The target was the glycine cleavage system H protein of Gloeobacter violaceus, a small lipoyl-bearing carrier protein. The site spanned helices, strands and loops, mixing charged side chains with nonpolar patches.

Target sequence: MALEYPEELKYLDSHEYLRVEGDTVVVGVTSYAVDQLGDIVFVSLPEEGDRINRGDSFGSIESVKAVEELYAPLSGTVLSVNTVAVEDPALIGSDPYGDGWLIKVRLADPADELGETMTAEEYRERVEG

Starting binder, a nanobody (VHH): QVQLVESGGGMVQPGGSLRLSCAASGFRFKLYAMSWVRRAPGKGPEWVSTIDGFSAYIYYADSVKGRFTISRDNAKNTLYLQMNSLKPEDTALYYCARVDLFLGRVYYADHWGQGTQVTVSS

Computed backbone of the complex, before any changes:
């Protein structure tokens, strides 16, 4: 069964997606990342108001297979954290693009922080060949 | 055919600098993360640094942080490693590698270059 990559999202080759909503960006993991992780059992996320910087860890995600750090793809201030997903990490696996989002970040300069990313077409080419 | 060709190695005194290049061809360079890996005499490969296709994620081994800078020029299909404050323990054959990332971790390297020798001696 082919994995879905919604056309309206932006993608990174480390398998996060970005949903851009004005000066706010929602960050989550793609259906490809979920497929590779398997059953997700734990997630650790920052707190509202935390400053995150590009390249720094902002949390972690644990599956039955592995524990992975989550790295910030952009800098900004955390507006909200998906506490429902923290309480029920399986949501990240079952609905990665919807209820399974991770954090929302406010950017001071969206154009600067959203530089180059992959389109859904480019991401599909990268992960499917 | 995927090809990676390193260059820019040489002999340098401790404290010196070198800039390595890796020319890539045969694939859409910007869609792939790249790494530098080194092999010192008598030792196995040691990861040095990784950069994703759009330079959003950049990682360094603790042994090189603050001294080495990885970069890429997607228009020229070229990966770079600027090495400053070189030490004798940086002596190694340096390879560029095309890698798959997974959430900030190098998952797999699927292509390697031939390497370029860096020798740091006093």
């Amino acid at each position: 069964m082919a994995l879905e990559y919604p056309e309206e999202l932006k993608y990174l080759d480390s398998h996060e997606y970005l949903r851009v909503e004005g000066d706010t960006v929602v960050v989550g993991v793609t259906s490809y990342a979920v497929d590779q992780l398997g059953d997700i059992v734990f997630v650790s996320l920052p707190e509202e108001g935390d400053r995150i910087n590009r390249g720094d860890s902002f949390g972690s995600i644990e599956s039955v297979k592995a524990v992975e750090e989550l790295y910030a793809p952009l800098s900004g201030t955390v507006l909200s954290v998906n506490t429902v997903a923290v309480e029920d990490p399986a949501l990240i696996g079952s609905d990665p693009y919807g209820d399974g989002w991770l954090i929302k970040v406010r950017l001071a300069d969206p154009a600067d922080e959203l530089g180059e990313t992959m389109t859904a077409e480019e991401y599909r080419e990268r992960v499917e060949g | 055919q995927v090809q990676l060709v390193e260059s820019g190695g040489g002999m340098v005194q401790p404290g010196g600098s070198l800039r390595l290049s890796c020319a890539a061809s045969g694939f859409r360079f910007k869609l792939y993360a790249m790494s530098w890996v080194r092999r010192a005499p008598g030792k196995g490969p040691e990861w040095v640094s990784t950069i994703d296709g759009f330079s959003a994620y950049i990682y360094y081994a603790d042994s090189v942080k603050g001294r080495f800078t990885i970069s890429r020029d997607n228009a020229k299909n070229t990966l770079y490693l600027q090495m400053n404050s070189l030490k004798p323990e940086d002596t190694a054959l340096y390879y560029c590698a095309r890698v798959d990332l997974f959430l900030g971790r190098v998952y797999y390297a699927d292509h390697w270059g031939q390497g370029t020798q860096v020798t740091v001696s006093s």

All structures and outcomes here were computed rather than measured, so each shift in binding reflects how a model judged the interface. Every variant was built on the best design so far, called the parent. Changes always refer to the binder, and numbering runs sequentially along each chain instead of following an antibody scheme.

## Variant 1: Y32Q and F54E

In the parent, Tyr32 of CDR1 lay against the target's Arg126, while Phe54 of CDR2 covered target residues Glu116, Thr117 and Met118. Putting Y32Q and F54E in the nanobody made it a far poorer predicted binder.

The variant could not be placed reliably on the target. Trading a ring for a carboxylate beside the target's Glu116 plausibly cost packing and added repulsion, though either change could have been responsible.

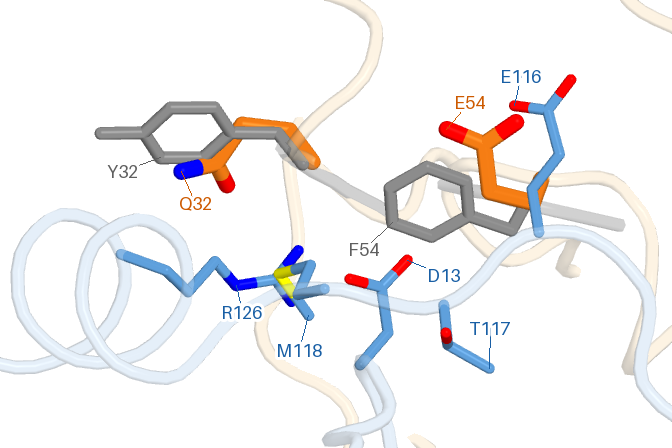
F54E and Y32Q near target Asp13, Glu116, Thr117, Met118 and Arg126, with old side chains gray, new ones orange and target residues blue. Dashes in these pictures mark polar contacts in a single prediction; the text follows the consensus of the predictions, so the two can differ.

## Variant 2: L101T

Leu101 in CDR3 rested on the target's Ser14 and made a backbone hydrogen bond to its His15. Predicted binding went down with L101T.

No dependable pose emerged. Threonine is shorter, more polar and branched close to the backbone, so it may have packed less well or altered the loop's shape.

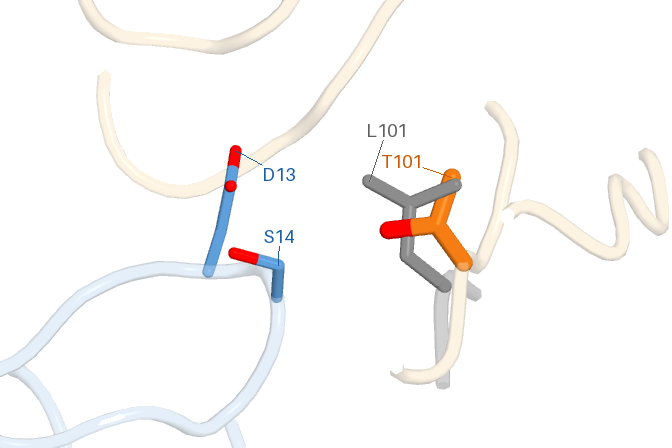
L101T beside target Asp13 and Ser14.

## Variant 3: A56V and D100E

The binder's Ala56 only grazed target Arg54 and Pro73, and its Asp100 formed a salt bridge with target Arg126. What A56V and D100E produced was tighter modelled binding, and both were carried forward.

Val56 now packed against the two residues that alanine had hardly reached, while Glu100 kept the salt bridge. Filling a small gap and giving the acid more reach were both plausible benefits, but neither was tested alone.

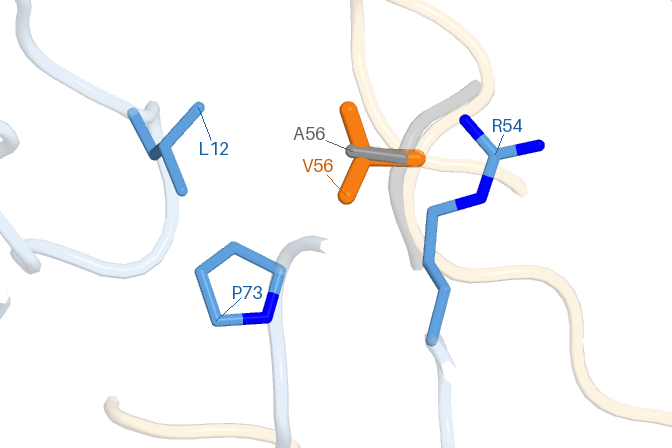
A56V among target Leu12, Arg54 and Pro73.

## Variant 4: G53A and Y107R

Gly53 in CDR2 made a backbone hydrogen bond to target Asp13, and Tyr107 in CDR3 brushed target Gln36. The predicted interaction of the G53A and Y107R variant gained strength, making it the new parent.

Ala53 kept the hydrogen bond and added packing on the same aspartate, while Arg107 took over a salt bridge to target Glu68 from the binder's Arg105. The binder's Ala33 also gained a backbone hydrogen bond to target Asp13, and its Leu31 picked up contact with target Glu125. A snugger fit around the aspartate may have helped, although the credit belonged to the pair.

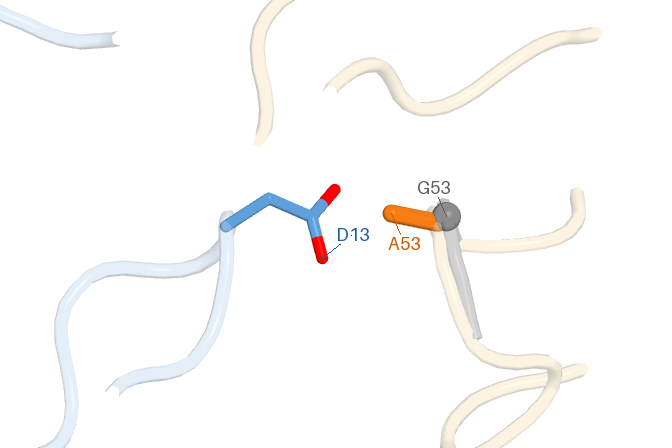
G53A next to target Asp13.

## Variant 5: R28Y and Y32K

Arg28 in CDR1 formed salt bridges with target Glu122 and Glu125, and nearby Tyr32 leaned on target Arg126. Versus the parent, R28Y with Y32K was predicted to bind far worse.

Tyr28 scarcely reached target Glu125, and Lys32 put a positive charge close to the target's arginine. The binder's Ala33 also lost its hydrogen bond. The likely trouble was electrostatic, with attraction removed at one position and repulsion added at the other.

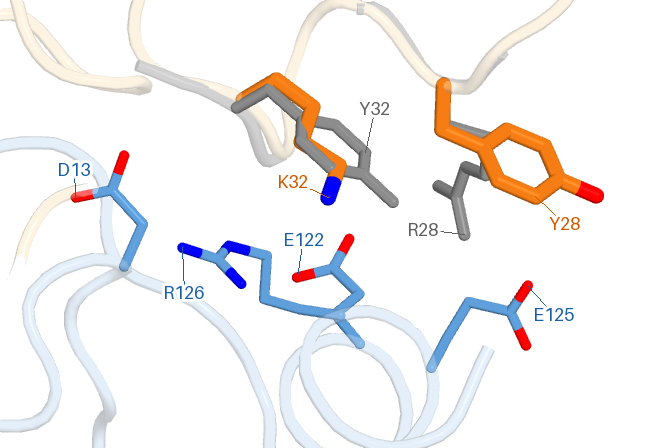
R28Y and Y32K with target Asp13, Glu122, Glu125 and Arg126.

## Variant 6: Y59D and L101I

The binder's Tyr59 made light contact with target Gly55 and Tyr71, while its Leu101 still met target Ser14 and His15. With Y59D and L101I, computed binding weakened.

Ile101 preserved leucine's contacts, but Asp59 found no lasting partner. The binder's Tyr57 lost its hydrogen bonds to target Glu16 and the Tyr71 backbone, although its Arg105 regained the bridge to target Glu68. One reading was that Tyr59 had helped hold its neighbour in position, but an effect of isoleucine could not be excluded.

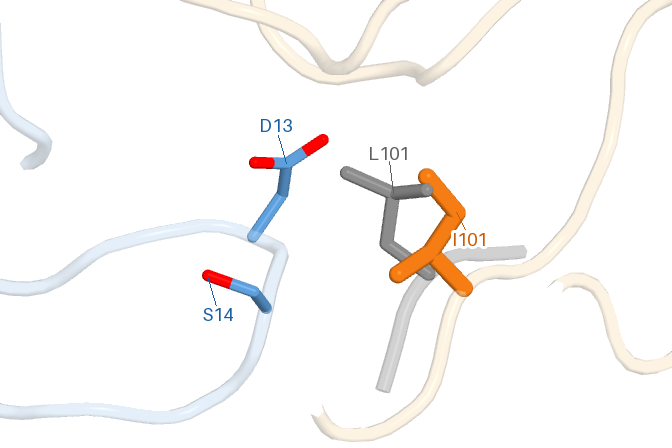
L101I beside target Asp13 and Ser14.

## Variant 7: R28L and L101Q

R28L removed the arginine paired with target Glu122 and Glu125, and L101Q replaced the leucine on target Ser14. The result was expected to be a poorer binder than the parent.

Leu28 touched target Glu125 but could form no salt bridges. Gln101 kept the old contacts and added a hydrogen bond to target Asp13, while the binder's Ala33 lost its own bond to that residue. That exchange probably did little to offset the missing charge pairs.

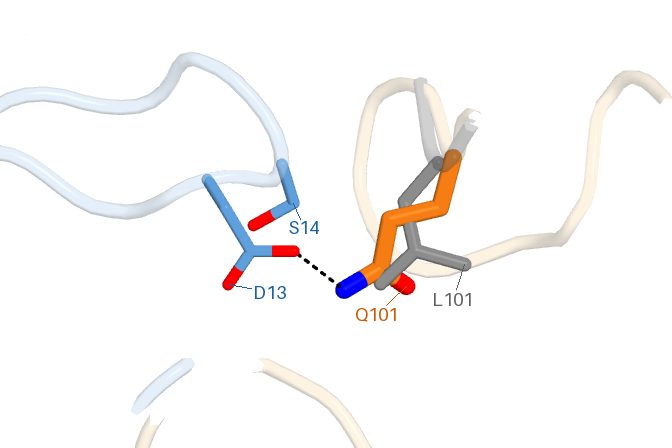
L101Q beside target Asp13 and Ser14.

## Variant 8: D52S and R107Y

Asp52 in CDR2 sat near the like-charged target Asp13, and Arg107 in CDR3 paired with target Glu68. After D52S and R107Y, predicted binding stayed about where it was, and the parent was retained.

Ser52 made only glancing contact with the target's aspartate, and Tyr107 had no consistent partner. Relief from repulsion may have balanced the lost salt bridge, or neither position may have mattered much.

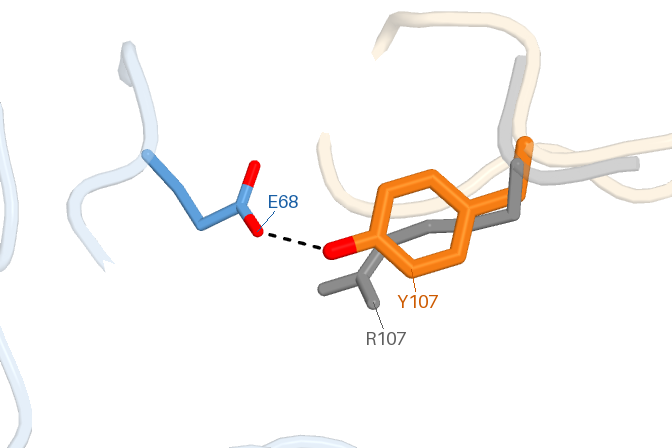
R107Y near target Glu68.

## Variant 9: E100M and L103D

The binder's Glu100 bridged to target Arg126 and hydrogen bonded to target His15. Its Leu103 packed against target Glu16 and Val29 and bonded backbone to backbone with target Ser14. E100M and L103D together produced much weaker predicted binding.

The model settled on no reliable arrangement. Methionine could not replace a salt bridge, and aspartate would have brought a negative charge toward target Glu16 and Glu68, so both changes were suspects.

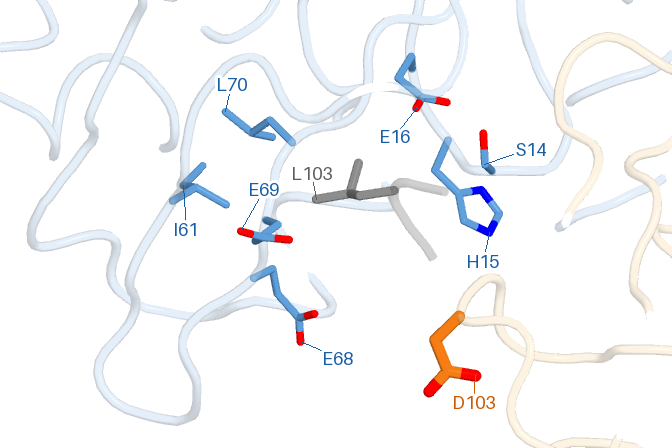
L103D laid onto the parent's pose, among target Ser14, His15, Glu16, Ile61 and Glu68 through Leu70.

## Variant 10: Y57F and V99W

Tyr57 in CDR2 lay across target Ser14, Glu16 and Tyr71 through Pro73, hydrogen bonding to Glu16 and the Tyr71 backbone. The binder's Val99 just reached target Arg126. With Y57F and V99W, the modelled interaction lost a great deal of strength.

Phe57 kept most of the packing but neither hydrogen bond, and Trp99 gained no real hold on the target. The missing hydroxyl was a natural explanation, though the bulky tryptophan might also have disturbed the base of CDR3.

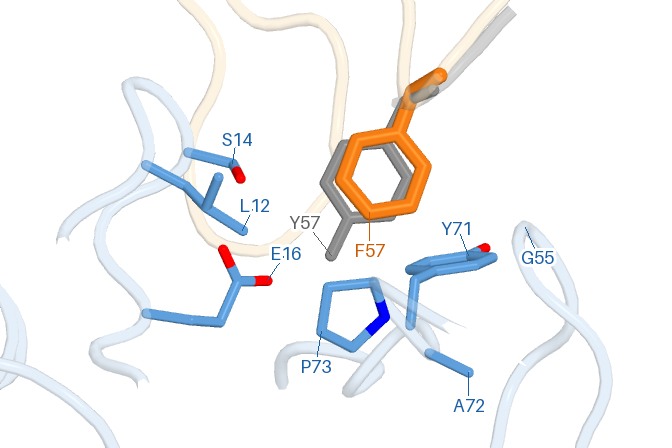
Y57F among target Leu12, Ser14, Glu16, Gly55 and Tyr71 through Pro73.

## Variant 11: Y32Q and A33R

In CDR1, Tyr32 rested against target Arg126, and Ala33 made a backbone hydrogen bond to target Asp13. Compared with the parent, Y32Q with A33R bound far worse in the prediction.

Arg33 formed a salt bridge with that aspartate, but Gln32 hardly met the target's arginine. Despite some new contacts elsewhere, the binder lost the bond from Ala53 to target Asp13 and the bridge from Lys30 to target Glu122. Accommodating arginine may have shifted the loops, a reminder that a new salt bridge can come at the expense of its surroundings.

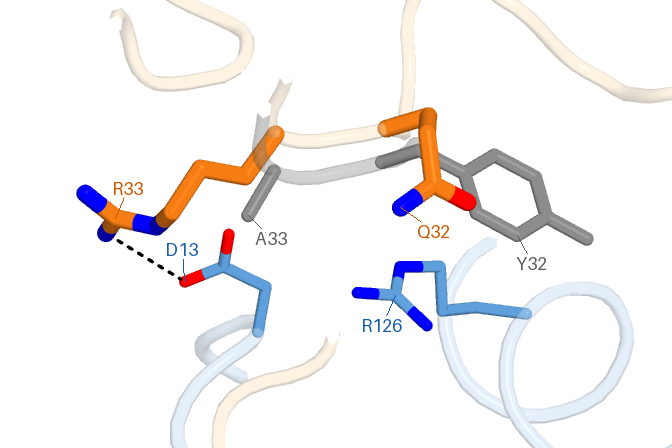
A33R and Y32Q with target Asp13 and Arg126.

## Variant 12: D52L and G104E

The binder's Asp52 lay close to target Asp13, and its Gly104 skimmed target Ser14, Glu16 and Tyr71. With D52L and G104E, predicted binding weakened sharply.

There was no trustworthy pose to inspect. Glutamate at 104 probably crowded the interface and repelled target Glu16. Serine at 52 had seemed tolerable in variant 8, but that did not clear the larger leucine.

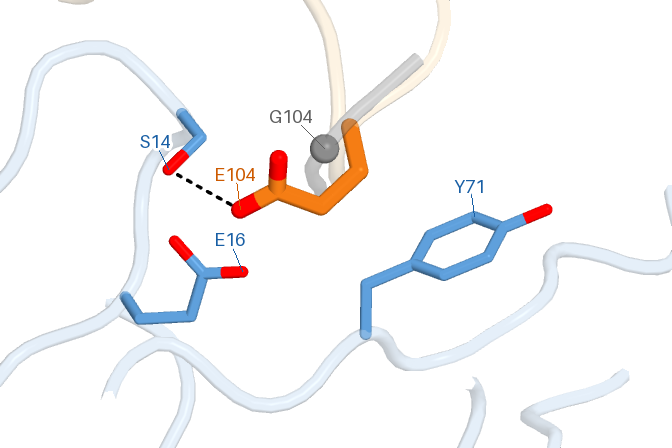
G104E near target Ser14, Glu16 and Tyr71.

## Variant 13: Y57L

Y57L alone replaced the tyrosine that spanned target Tyr71 through Pro73 and hydrogen bonded to target Glu16 and Tyr71. The model rated this a poorer binder than the parent.

Leu57 retained only packing on target Tyr71. New contacts from the binder's Tyr59, Leu103 and Arg105 did not make up the difference, suggesting that hydrophobicity alone was no substitute for a broad ring with a polar tip.

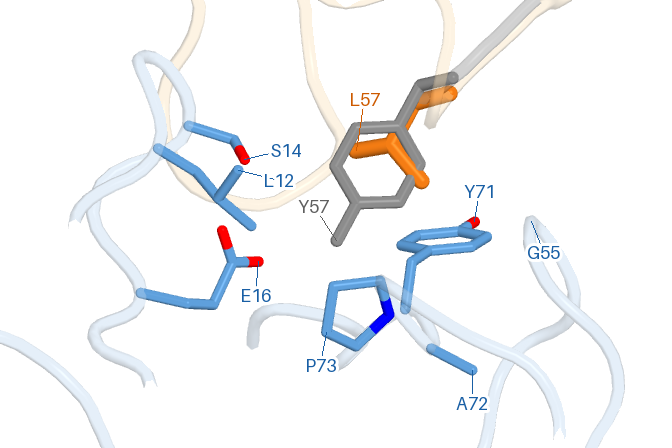
Y57L among target Leu12, Ser14, Glu16, Gly55 and Tyr71 through Pro73.

## Variant 14: A33G

The binder's Ala33 held target Asp13 through a backbone hydrogen bond. With A33G, predicted binding went up, and this variant became the parent.

Gly33 made the same bond and nothing else was gained or lost, so the contacts did not explain the result. Removing the methyl group may have eased crowding or backbone strain.

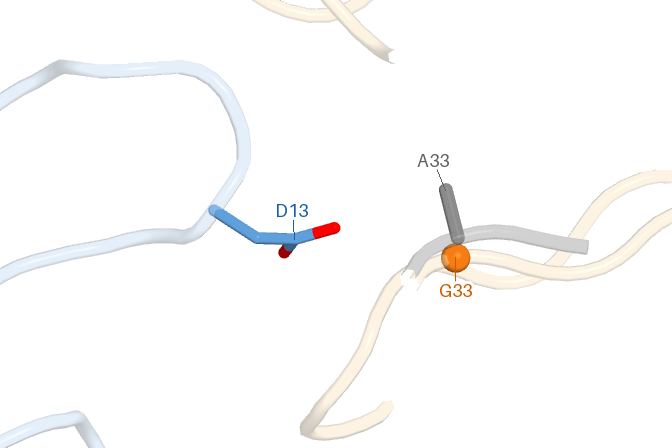
A33G next to target Asp13.

## Variant 15: F54I and R105F

The binder's Phe54 covered target Glu116 through Met118, and its Arg105 now lay against target Tyr71. F54I and R105F yielded much weaker computed binding.

Ile54 reached target Leu12 but let go of Met118, and Phe105 only brushed target Tyr71. The binder's Arg28 also lost its bridge to target Glu122, and its Phe102 lost contact with target Glu68. A branched side chain probably covered this patch less well than a flat ring, while losing a positive charge near an acidic surface may have contributed.

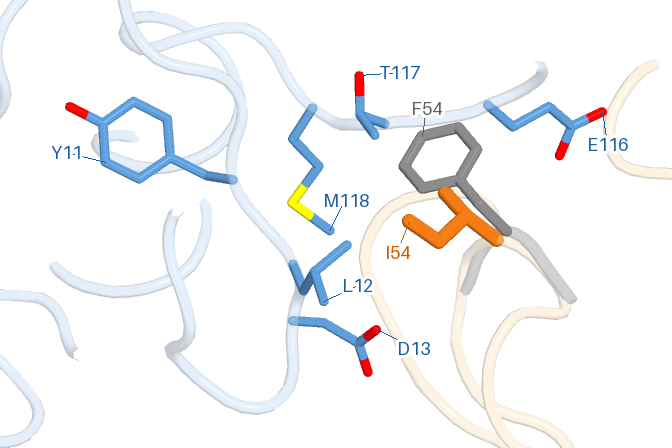
F54I with target Tyr11 through Asp13 and Glu116 through Met118.

## Variant 16: A53M and V56I

In CDR2, Ala53 sat against target Asp13, and Val56 against target Leu12 and Pro73. The predicted interaction of the A53M and V56I variant fell far below the parent's in strength.

Both positions kept their contacts, with Met53 adding target Met118 and Ile56 adding target Arg54. However, the binder's Leu31 came off target Arg126. The contacts hardly accounted for so large a drop, but the extra bulk may have overfilled a close fit.

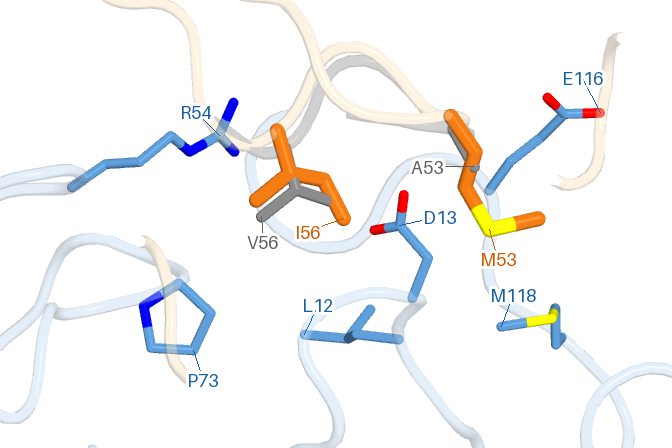
A53M and V56I among target Leu12, Asp13, Arg54, Pro73, Glu116 and Met118.

## The overall picture

The best design was variant 14, carrying A33G, G53A, A56V, D100E and Y107R. It had a confidently modelled interface and was predicted to bind far better than the start.

Final sequence: QVQLVESGGGMVQPGGSLRLSCAASGFRFKLYGMSWVRRAPGKGPEWVSTIDAFSVYIYYADSVKGRFTISRDNAKNTLYLQMNSLKPEDTALYYCARVELFLGRVRYADHWGQGTQVTVSS

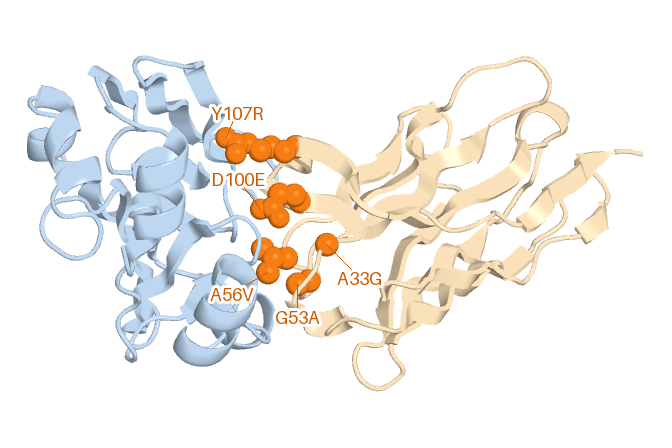
The whole final complex, with the target pale blue, the binder pale orange and side chains that differ from the start as orange spheres.

The predictions favored matching the charges along the target's Glu122, Glu125 and Arg126. The binder's Arg28 and Lys30 met the acids, its Glu100 met the arginine, and its Leu31 and Tyr32 supplied packing. Around target Asp13, they favored small binder residues bonding through the backbone, namely glycine at 33 and alanine at 53.

Elsewhere on the binder, the preferred set was an aromatic ring at 54, a modest hydrophobe at 56 and tyrosine at 57 for both packing and hydrogen bonds. Leucines at 101 and 103 flanked Phe102, which made broad contact but was never varied. Arg107 looked less essential, since its salt bridge was absent from the final interface.

The predictions disfavored acids at binder positions 54, 59, 103 and 104, lysine facing target Arg126, loss of the charge at binder position 28, and long side chains at 33 or 53. Those warnings came from paired changes, so the firmest preferences were the ones tested alone: the binder's Gly33, Tyr57 and Leu101.